The target is an ABM domain-containing protein from the Chryseobacterium group: MNIYLSAVFHIKENSMMDAIELLKKLVIETRREKGCIQYDLYEDNRNKGVFFIHENWESNEDLHNHQVSDHMMKFREAIVSLTENPTLVYAGNKLF

The starting design is a minibinder of 63 residues: MTKWYRTSNGHLIVETEDGKKYQAFAIYDPDNKLVSYVYVDGYRYTFYDDENGKLKAEIEPVK

Co-folded model of the target and the binder:
């Protein structure tokens, strides 16, 4: 059963270049993972420093493997100093 | 010893003995309550506030 997530990052104004580079690396690494159907990075067009990722995973097992992966742990460490507010994840059912 | 705490900005952090810090992400659980989670060193940390506003953590091994 496919899993749909949207993660929203709130980046400090003075950290935007570093954060974009880090987020791009995350996307590249994640797209290579088994079961990653969609992993796309967006910049909010109204709120400076707000970025979001839309995710689609083929299974819960594939998502779990992503969440415990070395590159995801490294990302969680690297992003600590760059974020202004907590990162919020939305998990949803596909309606259409 | 691994510790966990909330920063002044509201971030939830797990800090390992070597000083590395890992950010938890917040998600609404099936009961529509906001929780934060992170996987560190084979454990899943799930954070919530109790009825008095005190930060609590559930820590369980990853299967």
């Amino acid at each position: 059963m496919n899993i749909y997530l949207s993660a929203v990052f709130h980046i400090k104004e003075n950290s935007m270049m570093d954060a974009i580079e880090l987020l791009k690396k995350l996307v590249i690494e994640t797209r290579r993972e088994k079961g990653c159907i969609q992993y796309d990075l967006y910049e909010d067009n109204r709120n400076k420093g707000v970025f979001f990722i839309h995710e689609n995973w083929e299974s819960n097992e594939d998502l779990h493997n992503h969440q415990v992966s070395d590159h995801m742990m490294k990302f969680r460490e690297a992003i600590v100093s760059l974020t202004e507010n907590p990162t919020l994840v939305y998990a949803g059912n596909k309606l259409f | 010893m691994t510790k966990w705490y909330r920063t002044s900005n509201g971030h939830l952090i797990v800090e390992t003995e070597d000083g590395k810090k890992y950010q938890a992400f917040a998600i609404y659980d099936p009961d529509n309550k906001l929780v934060s989670y992170v996987y560190v060193d084979g454990y899943r940390y799930t954070f919530y506030d109790d009825e008095n506003g005190k930060l609590k953590a559930e820590i369980e091994p990853v299967k």

The site comprises a helical stretch of the target, from His64 to Val80, a loop from Thr83 to Pro86, and the strand that follows. The binder's third strand lies along it, with binder Ala26 making backbone hydrogen bonds to target Thr87 and Val89, and binder Phe25 resting among target Phe9, Met72, Phe75 and their neighbours. All structures and binding outcomes here are computed, and none has been checked by measurement. Each variant is made from, and compared with, the best design so far, called the incumbent.

N9K counts as neutral for predicted binding. Asn9, in a binder loop, hydrogen-bonds to the backbone of target Glu84. Lysine could in principle reach that residue's acidic side chain, but the variant has no reliable pose to show whether it does. The starting design remains the incumbent.

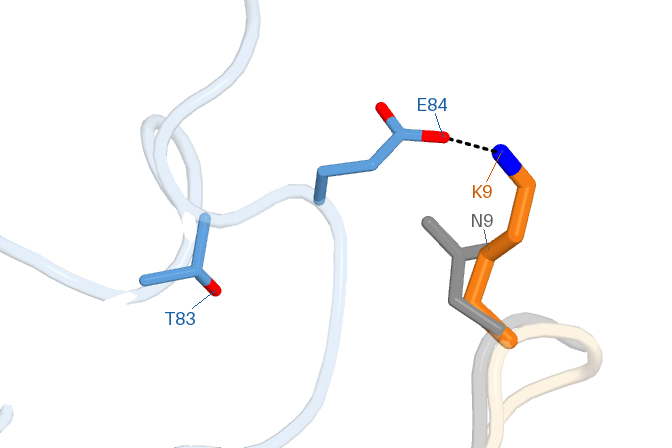
N9K near target Thr83 and Glu84, with the old side chain in gray, the new one in orange and target residues in blue. Here and below, any dashes link polar atoms that lie close in one sampled model; the description keeps to bonds found in a majority of the models.

The Y37V variant is expected to bind less avidly than the incumbent. Tyr37, on the binder's fourth strand, only grazes target Gln67, Arg76 and Val89, and the valine variant cannot be placed with confidence. Such light contacts do not explain the loss.

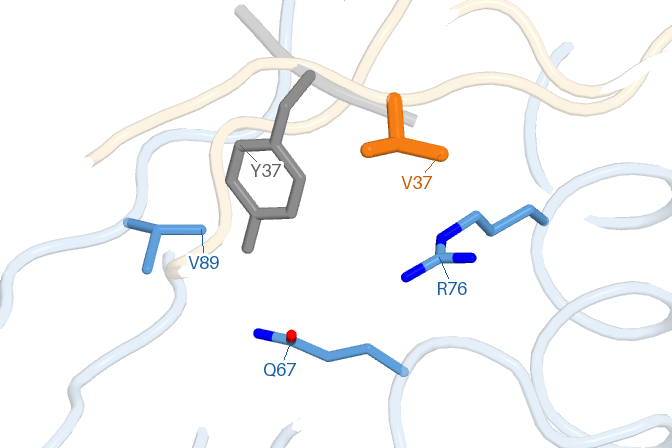
Y37V beside target Gln67, Arg76 and Val89.

The predicted consequence of Y39H+V62L is weakened binding. Binder Tyr39, also on the fourth strand, lies against target His64, Gln67 and Val68 and hydrogen-bonds to Gln67, while binder Val62, in a loop, touches the same His64. The shorter histidine may fail to span this patch, but the new pose is uncertain and either change could be responsible.

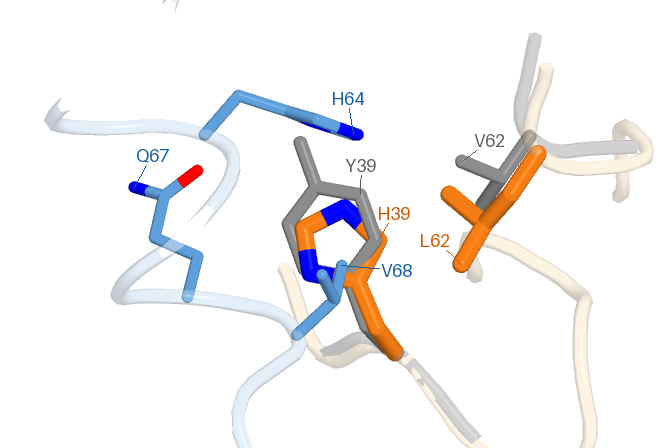
Y39H+V62L with target His64, Gln67 and Val68.

Q23H is a loser in the binding prediction. Gln23, on the binder's third strand, bonds through its backbone to target Arg76, contacts Ile79, and hydrogen-bonds to Thr83 and Thr87. A rigid imidazole may fit between these threonines less well than a flexible amide, although no dependable pose confirms this.

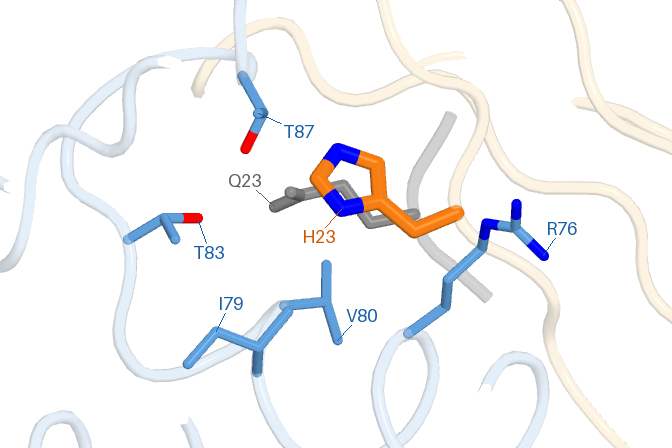
Q23H among target Arg76, Ile79, Val80, Thr83 and Thr87.

The V38T variant is predicted to bind more avidly than the incumbent. Val38, on the binder's fourth strand, presses against target Arg76, whereas the similarly shaped but polar threonine hardly meets it. The arginine loses a hydrogen bond to binder Gln23 and its contact with Phe25, and now lies against binder Tyr22 and Tyr39, bonding to the latter's backbone. The gain may come from this rearrangement. V38T is carried forward.

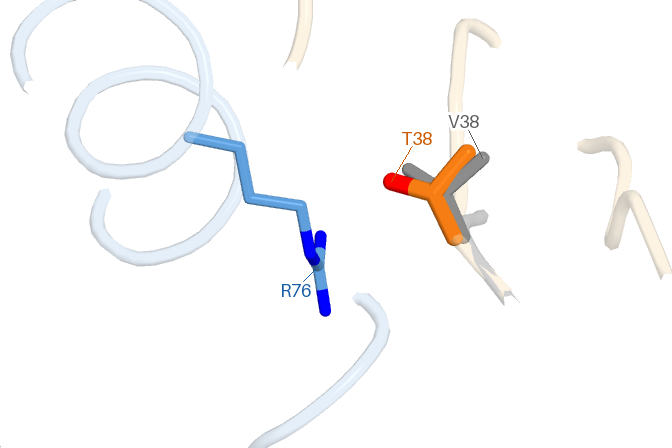
V38T next to target Arg76.

The computed consequence of Y22F is preserved binding. At this position on the binder's third strand, tyrosine and phenylalanine both lie against target Met73, Arg76 and Glu77. The hydroxyl therefore appears dispensable, but removing it brings no advantage, and the incumbent keeps Tyr22.

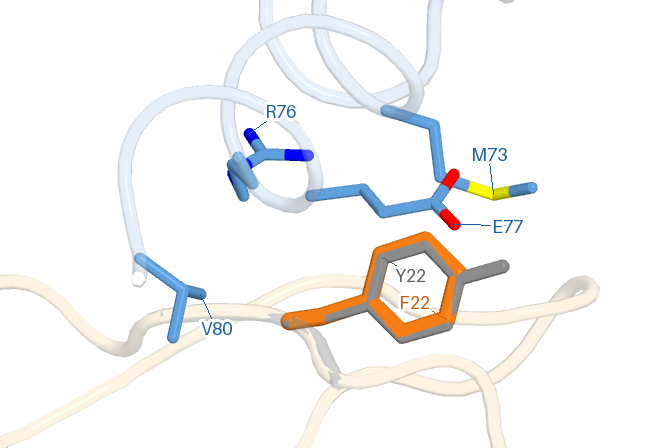
Y22F against target Met73, Arg76, Glu77 and Val80.

Y22K is a heavy loser for predicted binding. It removes the binder ring that covers target Met73, Arg76 and Glu77, and no trustworthy pose emerges. Lysine might pair with the glutamate, but it lacks a flat face and brings positive charge near the arginine. Taken with Y22F, this suggests that the ring matters.

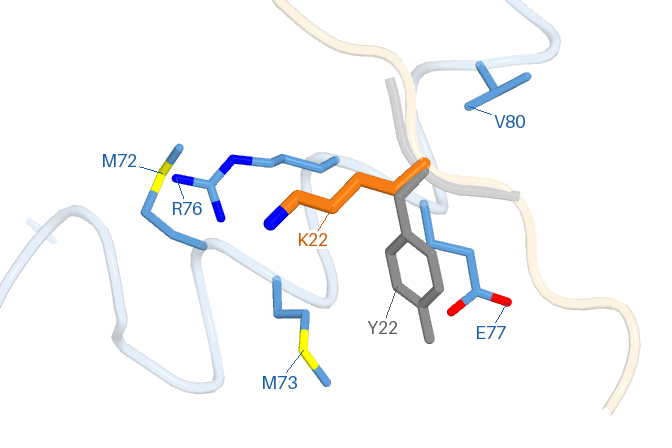
Y22K, with the variant laid onto the earlier design's pose, near target Met72, Met73, Arg76, Glu77 and Val80.

The H11Q variant is expected to bind far more avidly than the incumbent. His11, on the binder's second strand, hydrogen-bonds to target Thr83 and touches Asn85 and Pro86; glutamine retains only the Asn85 contact. Binder Asn9 gains contact with target Glu84, while binder Gln23 loses its bond to target Thr83. A flexible side chain may suit the target loop better than a ring, but the contacts do not account for so large a gain. H11Q joins V38T in the incumbent.

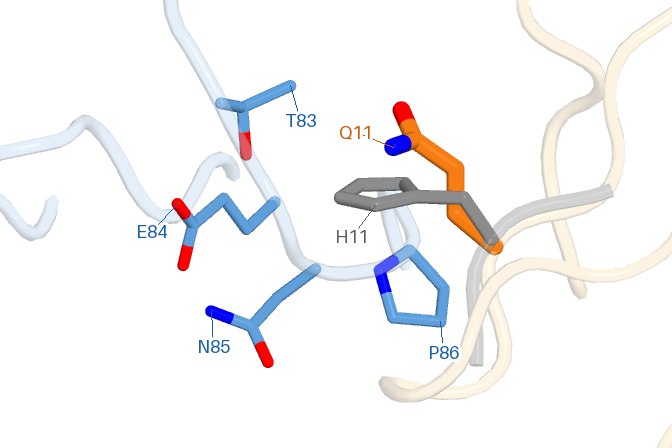
H11Q beside target Thr83, Glu84, Asn85 and Pro86.

N9K+I27Q results in strengthened binding, as modelled. Binder Lys9 replaces asparagine's hydrogen bond to target Glu84 with a salt bridge and also reaches Asn85. On the binder's third strand, Ile27 rests on target Val89, whereas Gln27 only brushes Val89, Tyr90 and Ala91. Binder Gln11 also gains a bond to the backbone of target Thr83. N9K alone is neutral in the starting design, but the background now differs, so neither change can take sole credit. Both are carried forward.

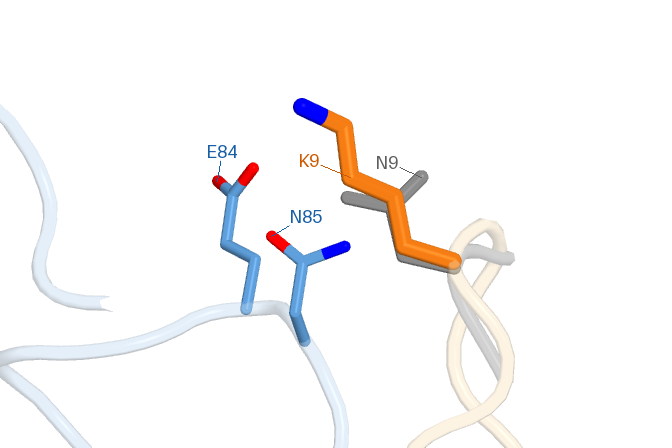
The N9K change of N9K+I27Q, with target Glu84 and Asn85.

T38D ranks as a loser for predicted binding, by a wide margin. Binder Thr38 scarcely touches target Arg76, while aspartate packs against it and forms a salt bridge. However, binder Tyr39 loses its hydrogen bond to target Gln67 while gaining contact with His64, and binder Lys9 and Gln11 lose contact with target Asn85 and Pro86, respectively. Since valine also engages the arginine and also trails threonine, a light touch here may best suit the surrounding interface. Thr38 stays.

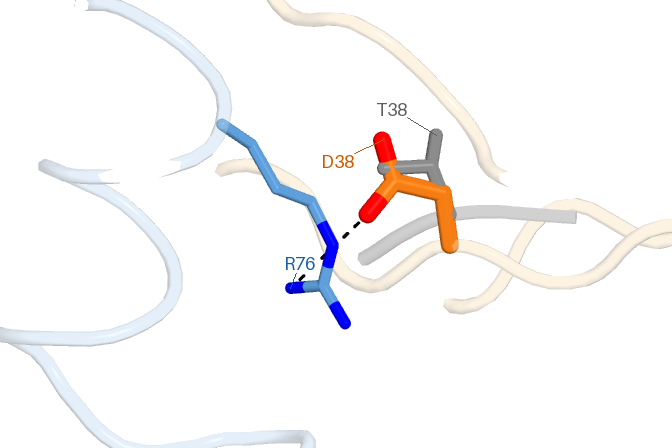
T38D next to target Arg76.

The Q11I variant is predicted to bind about as well as the incumbent. Binder Gln11 bonds to the backbone of target Thr83 and lies along Glu84, Asn85 and Pro86. Isoleucine gives up that bond but packs against Thr83, Asn85 and Pro86. Binder Gln23 gains hydrogen bonds to target Thr83 and Thr87, while binder Lys9 and Tyr39 lose some packing. These shifts may roughly cancel, and Gln11 is retained.

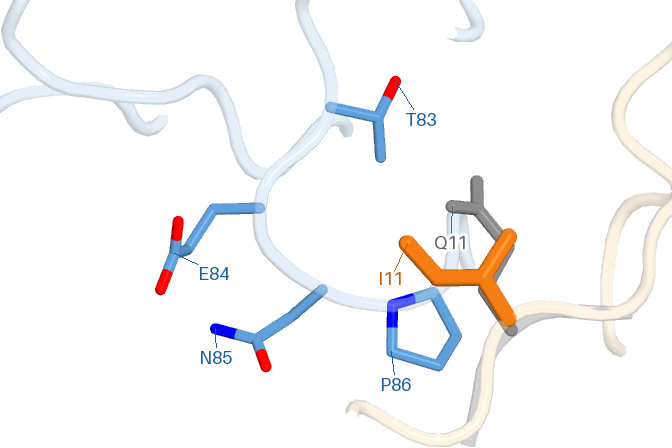
Q11I beside target Thr83, Glu84, Asn85 and Pro86.

The expected consequence of Y22H is preserved binding. Binder Tyr22 contacts target Met73, Arg76 and Glu77, of which histidine keeps only Glu77, and the arginine trades its packing with binder Tyr39 for Phe25. As phenylalanine and histidine are tolerated and lysine is not, a flat ring seems more important than its exact size. The incumbent is unchanged.

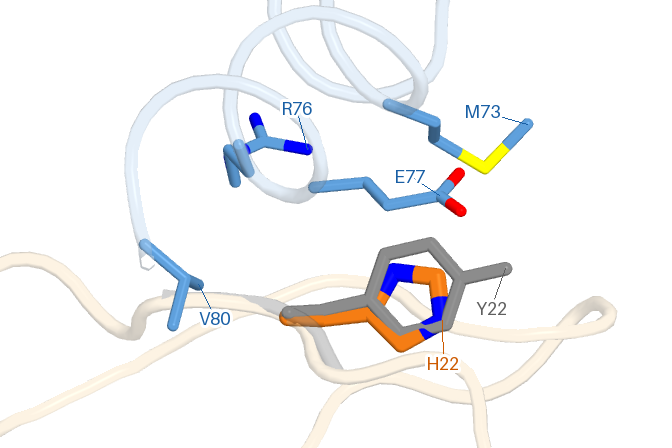
Y22H against target Met73, Arg76, Glu77 and Val80.

T7K is a severe loser in the binding prediction. In the incumbent, Thr7 on the binder's first strand hydrogen-bonds to the backbone of target Glu84. Lysine finds no lasting contact, and the bond from binder Gln11 to target Thr83 also disappears. New packing by binder Phe25 and Gln27 evidently does not compensate. The short hydroxyl side chain probably helps seat the target loop, and it stays.

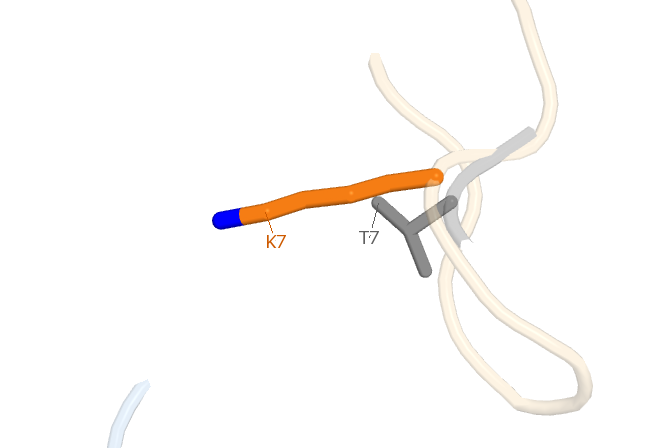
T7K, with the old binder laid onto the new pose and no target residue close enough to be drawn.

The Q27L variant is expected to bind far less avidly than the incumbent. Binder Gln27 only skims the target strand, whereas leucine packs against target Val89 and Tyr90, and binder Gln11 gains a bond to the backbone of target Glu84. These added contacts leave the loss unexplained, and they caution against equating more hydrophobic contact with a better design. Gln27 is kept.

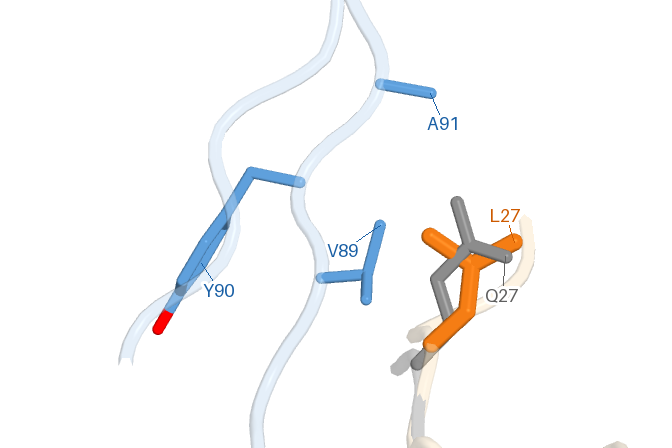
Q27L alongside target Val89, Tyr90 and Ala91.

Q23E+Y39H results in greatly weakened binding, as computed. Binder Glu23 keeps the backbone bond to target Arg76 and still bonds to Thr87, but loses contact with Ile79. Binder His39 touches only target Val68, giving up tyrosine's bonds and packing with Gln67 and Arg76. Both an added charge within the interface and a shorter ring could be costly, and this variant cannot separate them. Neither is adopted.

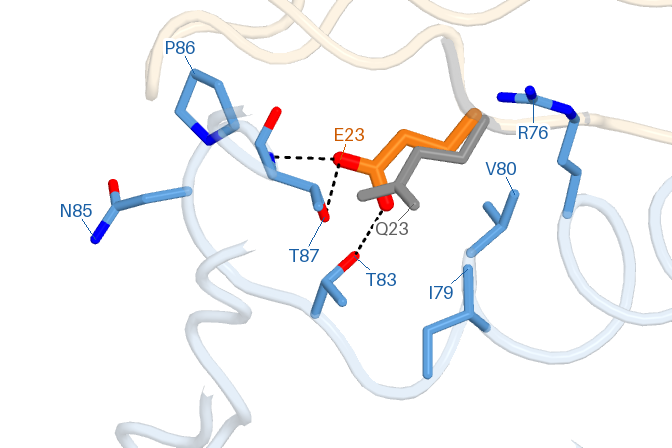
The Q23E change of Q23E+Y39H, among target residues including Arg76, Ile79, Thr83 and Thr87.

K9N+Q11F counts as a loser for predicted binding. Binder Asn9 bonds to the backbone of target Glu84 in place of lysine's salt bridge. Binder Phe11 lies against target Thr83 and Pro86 but cannot make glutamine's hydrogen bond. Binder Gln23 gains the same bonds as it does with Q11I, so the lost charge, the bulky ring or both may explain the poorer result. The incumbent stands.

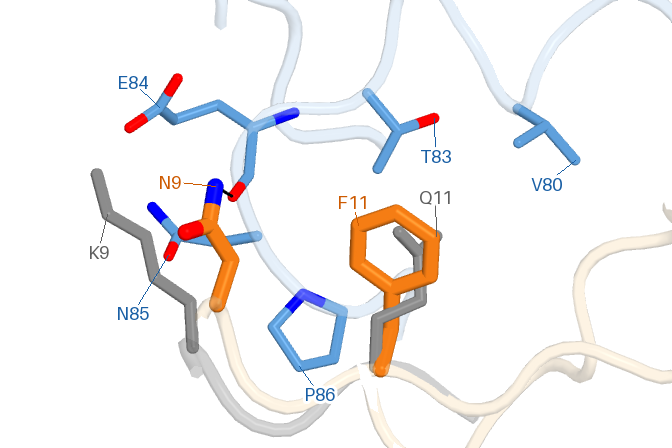
K9N+Q11F with target Val80, Thr83, Glu84, Asn85 and Pro86.

The K9L variant is predicted to bind far less avidly than the incumbent. Binder Leu9 still touches target Glu84 and makes a backbone hydrogen bond with Asn85, but the salt bridge is gone, and binder Gln11 loses contact with target Pro86. In this background, a positive charge appears to suit the acidic, polar loop much better than a hydrocarbon does. Lys9 stays.

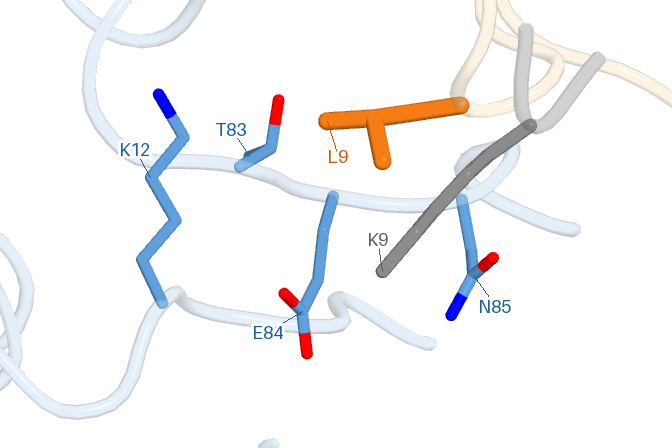
K9L near target Lys12, Thr83, Glu84 and Asn85.

The modelled consequence of Q27N is greatly weakened binding. Asparagine keeps the amide of binder Gln27 on a chain shorter by one methylene, and the variant has no reliable pose. Glutamine's slight contacts with target Val89, Tyr90 and Ala91 do not explain this sensitivity, although Q27L and Q27N together suggest that both polarity and length matter. The change is discarded.

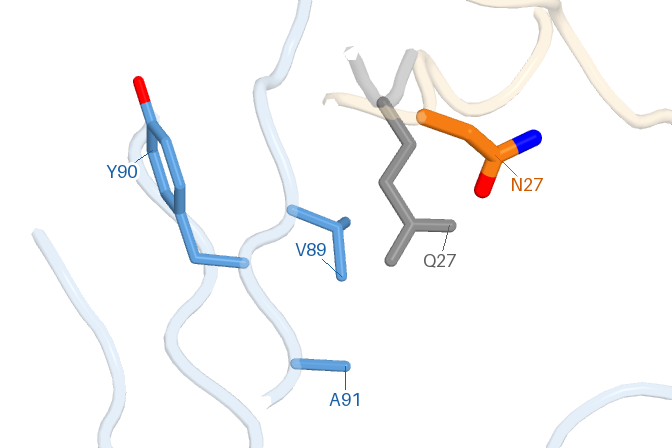
Q27N, with the variant laid onto the earlier design's pose, near target Val89, Tyr90 and Ala91.

The best design overall carries N9K+H11Q+I27Q+V38T, has a confidently modelled interface, and is predicted to bind far better than the start: MTKWYRTSKGQLIVETEDGKKYQAFAQYDPDNKLVSYTYVDGYRYTFYDDENGKLKAEIEPVK

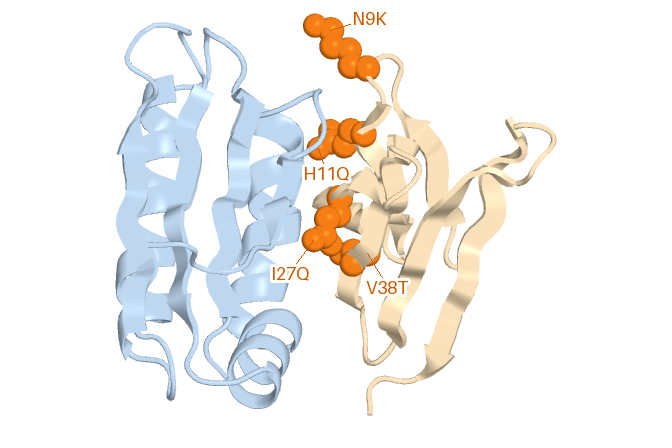
The whole final complex, with the target in pale blue, the binder in pale orange and the side chains that differ from the start as orange spheres.

The predictions favor a binder built around its third strand, with the Ala26 backbone paired to target Thr87 and Val89 and Phe25 set against target Met72 and Phe75, although neither position is varied here. Along the target's helical stretch they favor a flat ring at binder position 22, glutamine at 23, and a small, neutral, polar threonine at 38. Binder Tyr39 spans target Gln67, Val68 and Arg76, though the evidence against replacing it comes only from paired changes. At the target loop they favor binder Thr7 for its backbone contact, Lys9 opposite target Glu84, and glutamine or isoleucine at 11. Binder position 27 does best with glutamine despite its light contact.

On the binder, the predictions argue against lysine at 7 or 22, leucine at 9 or 27, asparagine at 27, histidine at 23, valine at 37 and aspartate at 38. A new salt bridge or hydrophobic contact is thus no guarantee of a predicted gain, and each must be weighed against what shifts elsewhere in the interface.